Biochemist: What is the target, and where does the binder sit?

Structural biologist: It is bacteriohemerythrin, a bacterial oxygen-binding protein. The binder, a nanobody, lies across a helical surface where a hydrophobic patch is ringed by charged side chains. All structures and binding outcomes here are computed, not measured.

Biochemist: The target sequence is: MSGFDNPVPWVMIVILITIPYIHKKLTDRQFLSWNDDLSVGIEDIDHDHKRLINLINNLQTAVLYPAGESYERQALKDLIDYTVYHFDREEELMQKYDYPDFDAHQQTHKNMIEKVNNYVDRYESDSEEAIGELLKFLKIWLIKHIAGTDQEYSDHIKQKMAAE

The starting nanobody, numbered sequentially rather than by an antibody scheme, is: QVQLVESGGGLVQPGGSLRLSCAASRSLRRFIEVGWYRQAPGKERESVASHELFFSPKYADSVKGRFTISRDNAKNTVYLQMNSLKPEDTAVYYCTTRAPQTPDLSWGQGTQVTVSS

The two are predicted to dock like this:
């Protein structure tokens, strides 16, 4: 067979090899990973952030690999529950130690909650796009919040904790 | 620990309406669920309405279409609008809330609703 001179079989082999690799890379990008650069240096808060990342990934799994709408809905409820829990903990911590920018930080929490409410309203109205848009919003918002906004309070809180 | 105080109960004729209010001692934003239960004489407590944060309210079949749960976060108040009341709706009505990360409900002391001619 003189097929070694013909580039078409070799090009098709390369295409067939790269499709699963590209698919895996695109799928993996839909999941968040913890890294130590995300740490705010407060153990309870870092624990909460790791839990939130896990819960977002659980919802992402439920959307990518459906096991029934009840699993997806429960994953969404679990994420909402922990988000409320975590925001309450952050706000109590900032109030306890008199963080100067508490009102502005609390407003970012209120704004996020309002956007989540809008997405869930659409989800409850059978919008097929709502859950995917919510996941994208949550992943971007959470990382920006942890890596930026939560870092702003950490030095103040840690300084106050050390002074006790 | 949240304190819940119900009001708005009373005596009403069949077909009438009442609006129950439940004042919470803490911000309603801290709760992932609010609800109303009732207990008629000689019966078990039963859920009447519940509202999980962001999701559609759920109602007992016996009150669906007649009762509406709502909340006003600015006033820290949960409401139950009861329309087309029937003698069978006679009960003590309890407000409930549930904090995140727990299955446990917090309960008010209750308010009496009596539907009688």
């Amino acid at each position: 067979m003189s097929g070694f001179d013909n580039p078409v079989p070799w090009v098709m082999i390369v295409i067939l090899i790269t499709i699963p690799y590209i698919h895996k890379k695109l799928t993996d990008r839909q999941f968040l990973s913890w890294n130590d650069d995300l740490s705010v240096g407060i153990e309870d808060i870092d624990h909460d952030h790791k839990r939130l990342i896990n819960l977002i990934n659980n919802l992402q799994t439920a959307v990518l690999y459906p096991a029934g709408e009840s699993y997806e809905r429960q994953a969404l409820k679990d994420l909402i529950d922990y988000t409320v829990y975590h925001f309450d903990r952050e706000e109590e911590l900032m109030q306890k130690y008199d963080y100067p920018d508490f009102d502005a930080h609390q407003q970012t929490h209120k704004n996020m909650i309002e956007k989540v409410n809008n997405y869930v309203d659409r989800y409850e109205s059978d919008s097929e796009e709502a859950i995917g848009e919510l996941l994208k919003f949550l992943k971007i918002w959470l990382i920006k919040h942890i890596a930026g906004t939560d870092q702003e309070y950490s030095d103040h809180i840690k300084q106050k904790m050390a002074a006790e | 620990q949240v304190q819940l105080v119900e009001s708005g109960g009373g005596l009403v004729q069949p077909g009438g309406s009442l609006r129950l209010s439940c004042a919470a001692s803490r911000s309603l934003r801290r709760f992932i669920e609010v609800g109303w239960y009732r207990q008629a004489p000689g019966k078990e407590r039963e859920s009447v309405a519940s509202h999980e944060l962001f999701f559609s309210p759920k109602y007992a079949d016996s009150v669906k279409g007649r009762f509406t749960i709502s909340r006003d976060n600015a006033k820290n108040t949960v409401y139950l609008q009861m329309n087309s009341l029937k003698p069978e709706d006679t009960a003590v009505y309890y407000c409930t809330t549930r904090a995140p990360q727990t299955p446990d409900l917090s309960w008010g002391q209750g308010t009496q609703v009596t539907v009688s001619s």

Does it bind better with F55I, in CDR2?

Structural biologist: The binder's F55 packs against the target's L76, K77, I80, V120 and E124. The mutant is predicted to be far worse, with no reliable docking. Isoleucine is hydrophobic too, but probably cannot replace the ring's reach and flat face. The starting design remains the parent, the best so far.

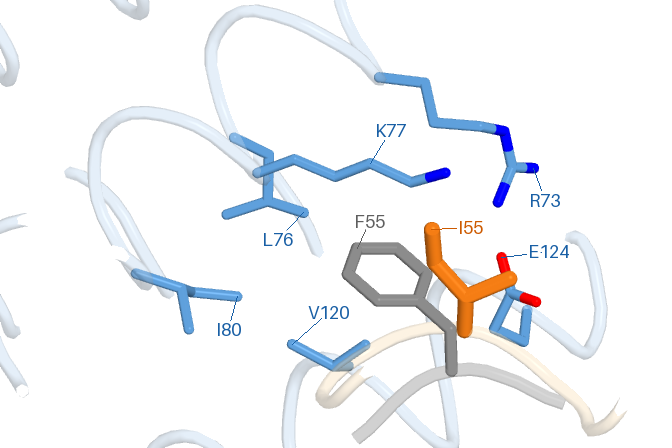
F55I laid onto the parent's pose, with the old side chain gray, the new one orange, and target residues including L76, K77 and V120 blue. In every panel, a dashed line is a polar contact in that particular model; only those that persist from model to model count as bonds in the text.

Biochemist: Is I32S, in CDR1, bad news for binding?

Structural biologist: I32 rests on the target's V84. The prediction is neutral, so the parent stays. The pose shifts, S32 meets D81, and the binder's S27 hydrogen-bonds to D88, perhaps offsetting the lost hydrophobic contact.

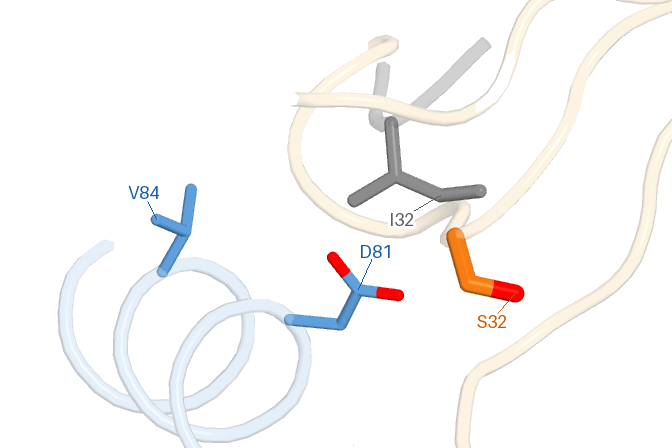
I32S with the target's D81 and V84.

Biochemist: How does R29D alter recognition of the target?

Structural biologist: R29, in CDR1, forms a salt bridge with the target's E91 but lies against the positive K110. Predicted recognition improves, and this becomes the parent. D29 only grazes V84, and the binder's R30 loses its bridge to E92, so the gain plausibly comes from removing repulsion with K110.

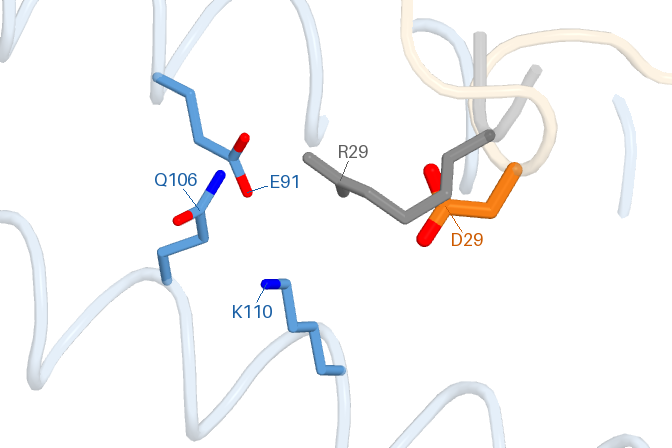
R29D with the target's E91, Q106 and K110.

Biochemist: Would you expect R26K with D29L to loosen the hold?

Structural biologist: In this parent's CDR1, R26 pairs with the target's D88, while D29 skims V84. Yes, the modelled hold loosens, and both edits are dropped. K26 finds no lasting partner, and L29 still only skims V84. Losing the salt bridge or the negative charge could each be responsible.

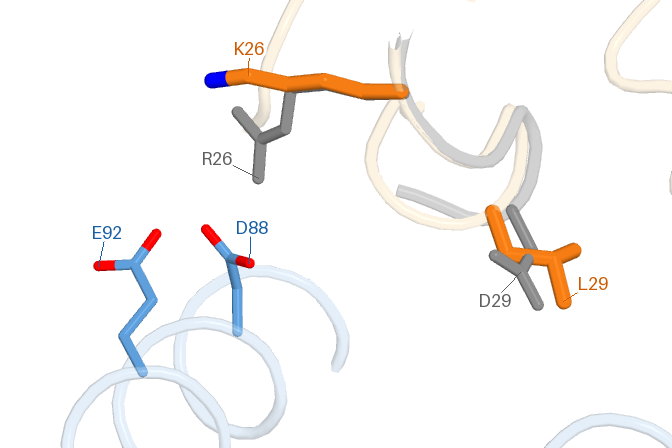
R26K and D29L with the target's D88 and E92.

Biochemist: Is F55V with S56P expected to enhance or reduce affinity?

Structural biologist: F55 now touches the target's R73 as well as its earlier partners, and neighbouring S56 brushes E124. The pair is expected to reduce affinity greatly, so the parent stands. V55 hardly reaches K77, and P56 has no stable contact. Valine probably underfills the site, though proline may also distort CDR2.

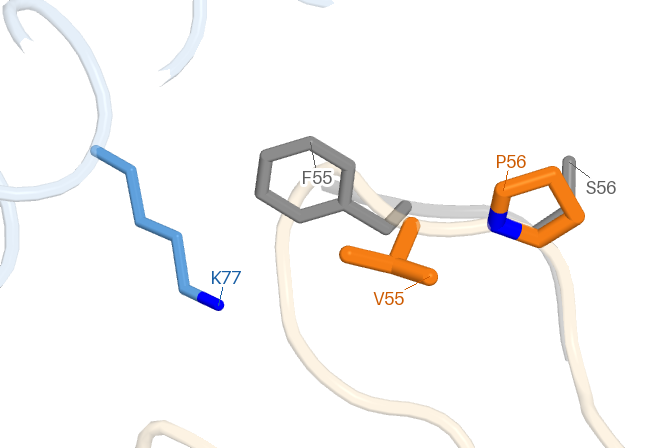
F55V and S56P near the target's K77, with the old binder laid onto the new pose.

Biochemist: Does R30Y with F54V sacrifice binding strength?

Structural biologist: R30, in CDR1, bridges to the target's D88 and E91. F54, in CDR2, covers I80, I113, V116, N117 and V120. No, predicted strength improves, and both edits carry forward. Y30 packs against D88 and hydrogen-bonds to E91. V54 keeps all those partners but I113, which the binder's L53 picks up. A smaller side chain may let the loop settle, but neither edit can take the credit alone.

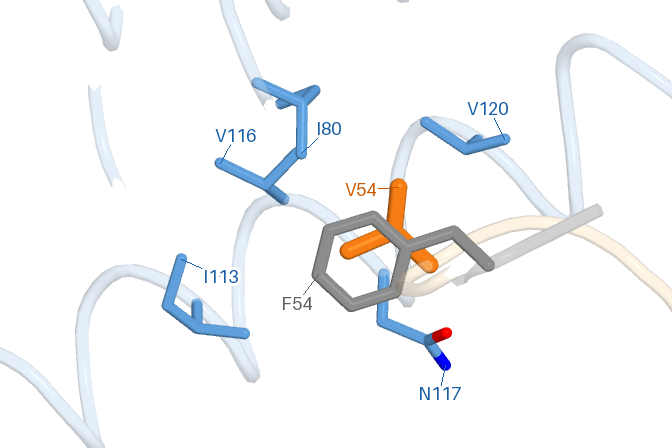
F54V with the target's I80, I113, V116, N117 and V120.

Biochemist: Is binding better with Q101R, in CDR3?

Structural biologist: Q101 hydrogen-bonds to the target's D81 through backbone and side chain, and lies against Y82 and Y85. No, binding is predicted to be much worse, and Q101 stays. No credible complex emerges. Arginine could in principle pair with D81, but may be too long to preserve this arrangement.

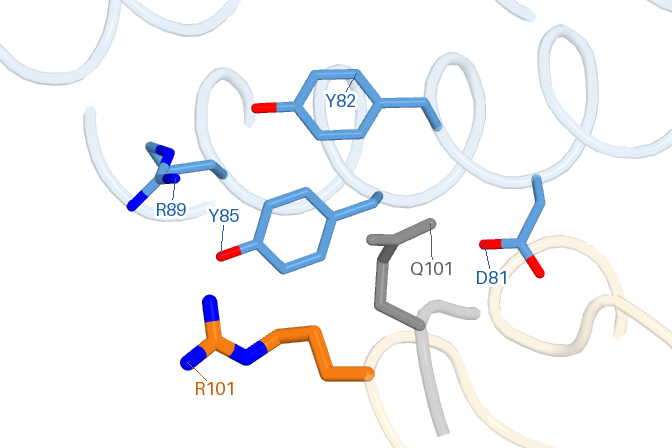
Q101R laid onto the parent's pose, with the target's D81, Y82, Y85 and R89.

Biochemist: Is V54I with F55W bad news?

Structural biologist: V54 sits on the target's I80, V116, N117 and V120, and F55 on R73, L76, K77 and V120. Yes, predicted binding suffers badly, and neither edit is kept. The placement becomes uncertain. Both side chains grow, so crowding is plausible, although I cannot separate their effects.

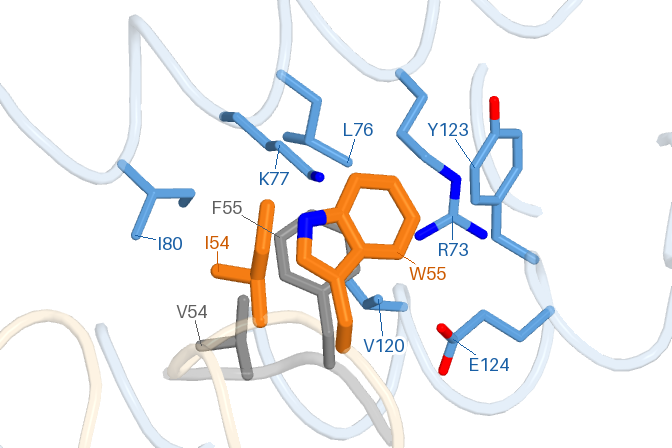
V54I and F55W laid onto the parent's pose, with target residues including L76, I80 and V120.

Biochemist: What does D29M do to recognition?

Structural biologist: In the current parent, D29 forms a salt bridge with the target's K110. Modelled recognition worsens sharply, so aspartate stays. M29 packs against H109, K110 and I113, while the binder's V54 loses V116 and N117. The new packing apparently cannot repay the lost charge pairing and the disturbance to CDR2.

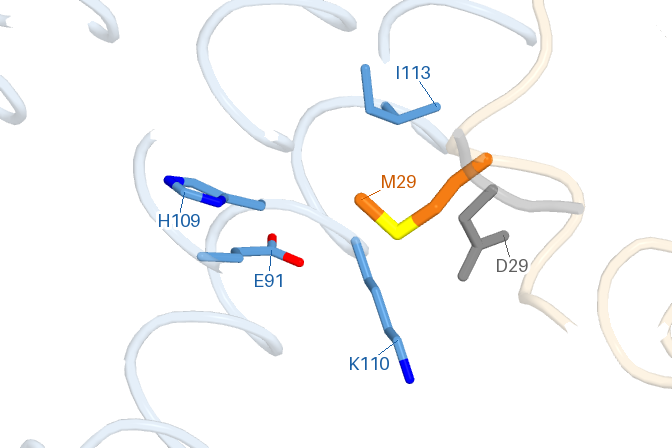
D29M with the target's E91, H109, K110 and I113.

Biochemist: Would F55Y loosen the hold?

Structural biologist: F55 is still nestled among the target's R73, L76, K77 and V120. Yes, the predicted hold loosens greatly, and the parent is retained. There is no trustworthy pose. Tyrosine adds only a hydroxyl, which suggests that this site lacks room or a suitable partner for it.

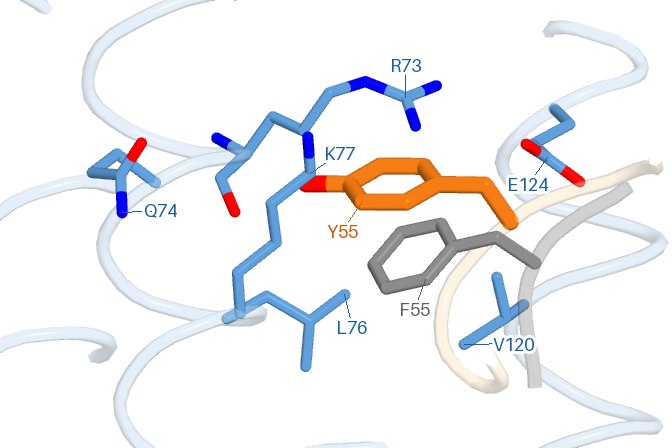
F55Y laid onto the parent's pose, with target residues including R73, L76, K77 and V120.

Biochemist: Which way should I32Y with F55N move affinity?

Structural biologist: I32 touches the target's V84, and F55 occupies that same site by L76. Expected affinity falls steeply, so both edits are discarded. The mutant has no dependable docking. Small, polar asparagine is probably a poor substitute for the ring, and the part played by Y32 is unknown.

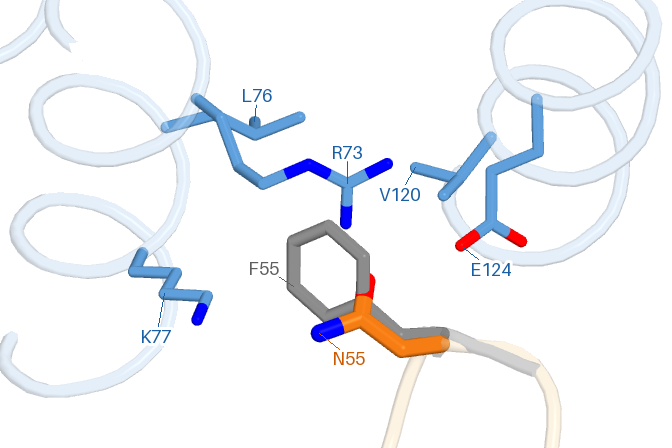
F55N laid onto the parent's pose, with target residues including L76, K77 and V120.

Biochemist: Does D29Y cost binding strength?

Structural biologist: D29's partner is again the target's K110. Yes, a great deal of predicted strength is lost, and the parent is unchanged. Y29 lands on I113 and N117, the pose shifts, and the binder's L53 loses I113 while V54 loses I80 and V116. As with methionine, a larger, uncharged side chain seems to unsettle CDR2.

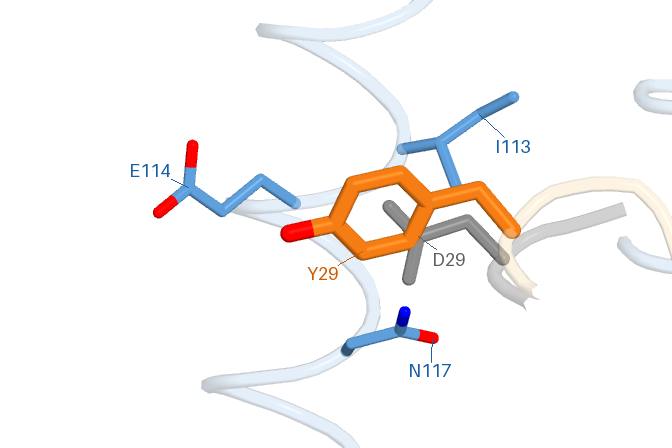
D29Y with the target's I113, E114 and N117, the old binder laid onto the new pose.

Biochemist: Does the nanobody bind better with V54W and Q101D?

Structural biologist: V54 covers the patch around the target's I80 and V116, and Q101 hydrogen-bonds to D81. No, the prediction is far worse, and neither edit goes forward. No convincing pose appears. Tryptophan may overfill the patch, and aspartate could repel D81. Either might be enough.

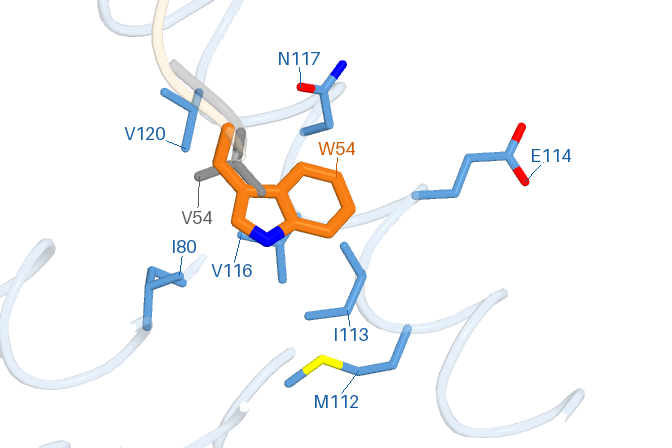
V54W laid onto the parent's pose, with target residues including I80, I113, V116 and V120.

Biochemist: Is I32V bad news?

Structural biologist: I32 contacts only the target's V84. No, predicted binding rises, and this mutant becomes the parent. V32 touches both D81 and V84, and the binder's E52 packs against K77. Trimming one carbon may allow a closer fit while keeping hydrophobic character that serine lacked.

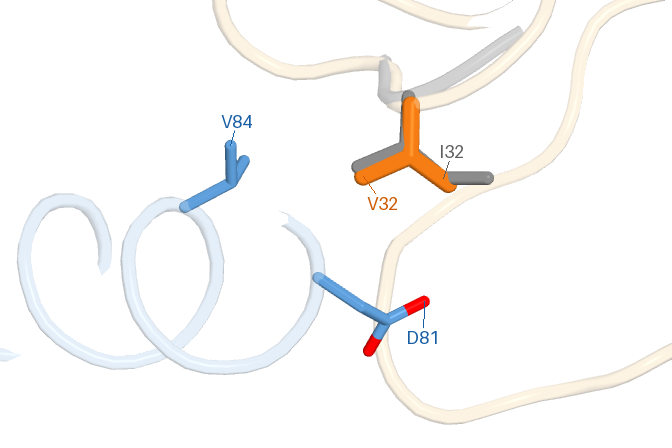
I32V with the target's D81 and V84.

Biochemist: How do Y30W and F55I together affect recognition?

Structural biologist: Y30 lies against the target's D88 and hydrogen-bonds to E91, while F55 contacts R73, L76, K77, V120 and E124. Predicted recognition is much poorer, so the parent stays. The complex cannot be placed reliably. F55I alone had that effect earlier, so this says little about tryptophan.

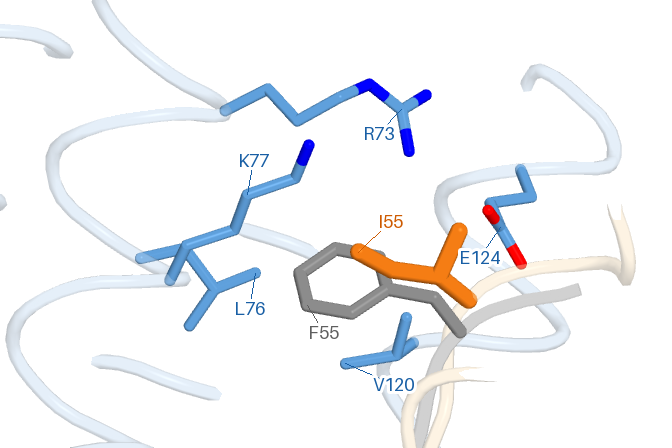
F55I laid onto the parent's pose, with the target's R73, L76, K77, V120 and E124.

Biochemist: Would you expect S56Y to weaken the hold?

Structural biologist: S56 now hydrogen-bonds to the target's E124 through both backbone and side chain. Yes, the computed hold is far weaker, and serine is kept. The docking becomes doubtful. Tyrosine has a hydroxyl too, but probably holds it too far from the backbone to reproduce those bonds.

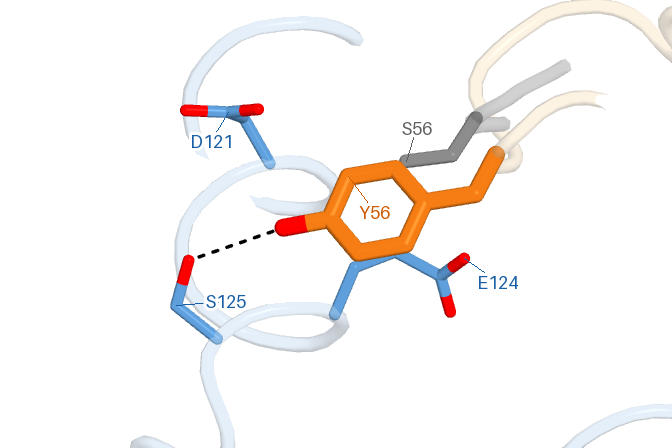
S56Y with the target's D121, E124 and S125.

Biochemist: Is Y30H expected to enhance or reduce affinity?

Structural biologist: Y30 has its ring against the target's D88 and its hydrogen bond to E91. Expected affinity is about the same, so the parent remains. H30 both packs against and hydrogen-bonds to D88, and the binder's D29 regains a bridge to K110, while V32 loses D81 and E52 loses its packing with K77. Those exchanges may roughly cancel.

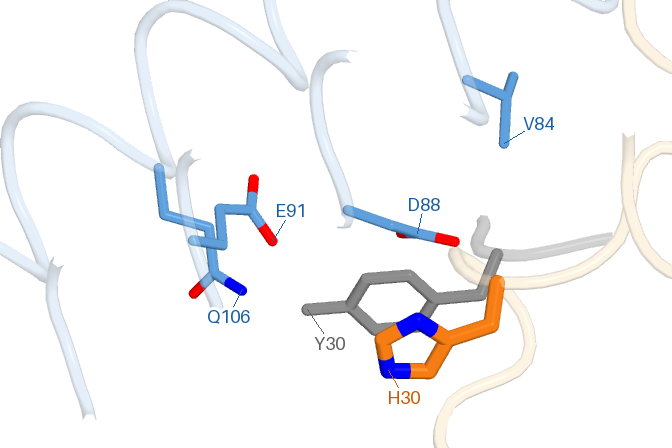
Y30H with the target's V84, D88, E91 and Q106.

Biochemist: Which design comes out best overall?

Structural biologist: The one carrying R29D, R30Y, I32V and F54V. It is predicted to bind far better than the starting nanobody, with a confidently modelled interface.

Its sequence is: QVQLVESGGGLVQPGGSLRLSCAASRSLDYFVEVGWYRQAPGKERESVASHELVFSPKYADSVKGRFTISRDNAKNTVYLQMNSLKPEDTAVYYCTTRAPQTPDLSWGQGTQVTVSS

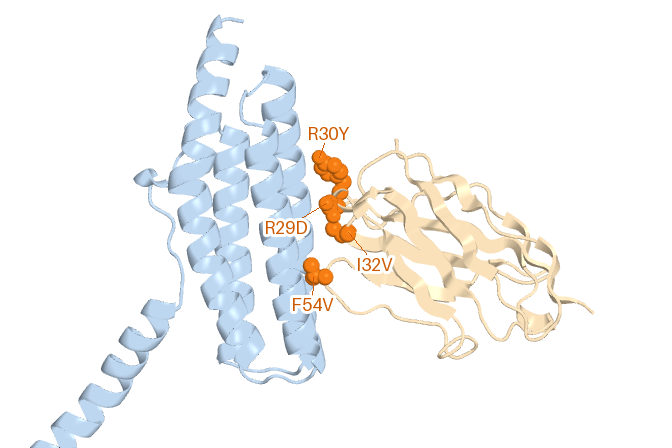
The final complex, with the target pale blue, the binder pale orange, and side chains that differ from the start as orange spheres.

Biochemist: So what does this target want from a binder?

Structural biologist: The predictions favor a closely fitted hydrophobic CDR2. That means phenylalanine at binder position 55, against the target's L76, K77 and V120, and L53 on I113. Valine works at 54, over I80 and V116, though it arrived together with Y30.

Around that core, they favor compact polar partners for the target's acids: the binder's S56 for E124 and Q101 for D81. The binder's R98 also bridges to D81, E52 bridges to K77, and P100 rests on V84 and Y85, although none of those three was varied. In CDR1, they favor valine at 32, tyrosine or histidine at 30 beside D88, and aspartate at 29 near K110, even though that salt bridge comes and goes.

They argue against replacing F55, even with tyrosine, against arginine or large uncharged residues at 29, and against tyrosine at 56 or arginine at 101. On this surface, added bulk often accompanies weaker predicted binding, and a well-placed smaller side chain can do more.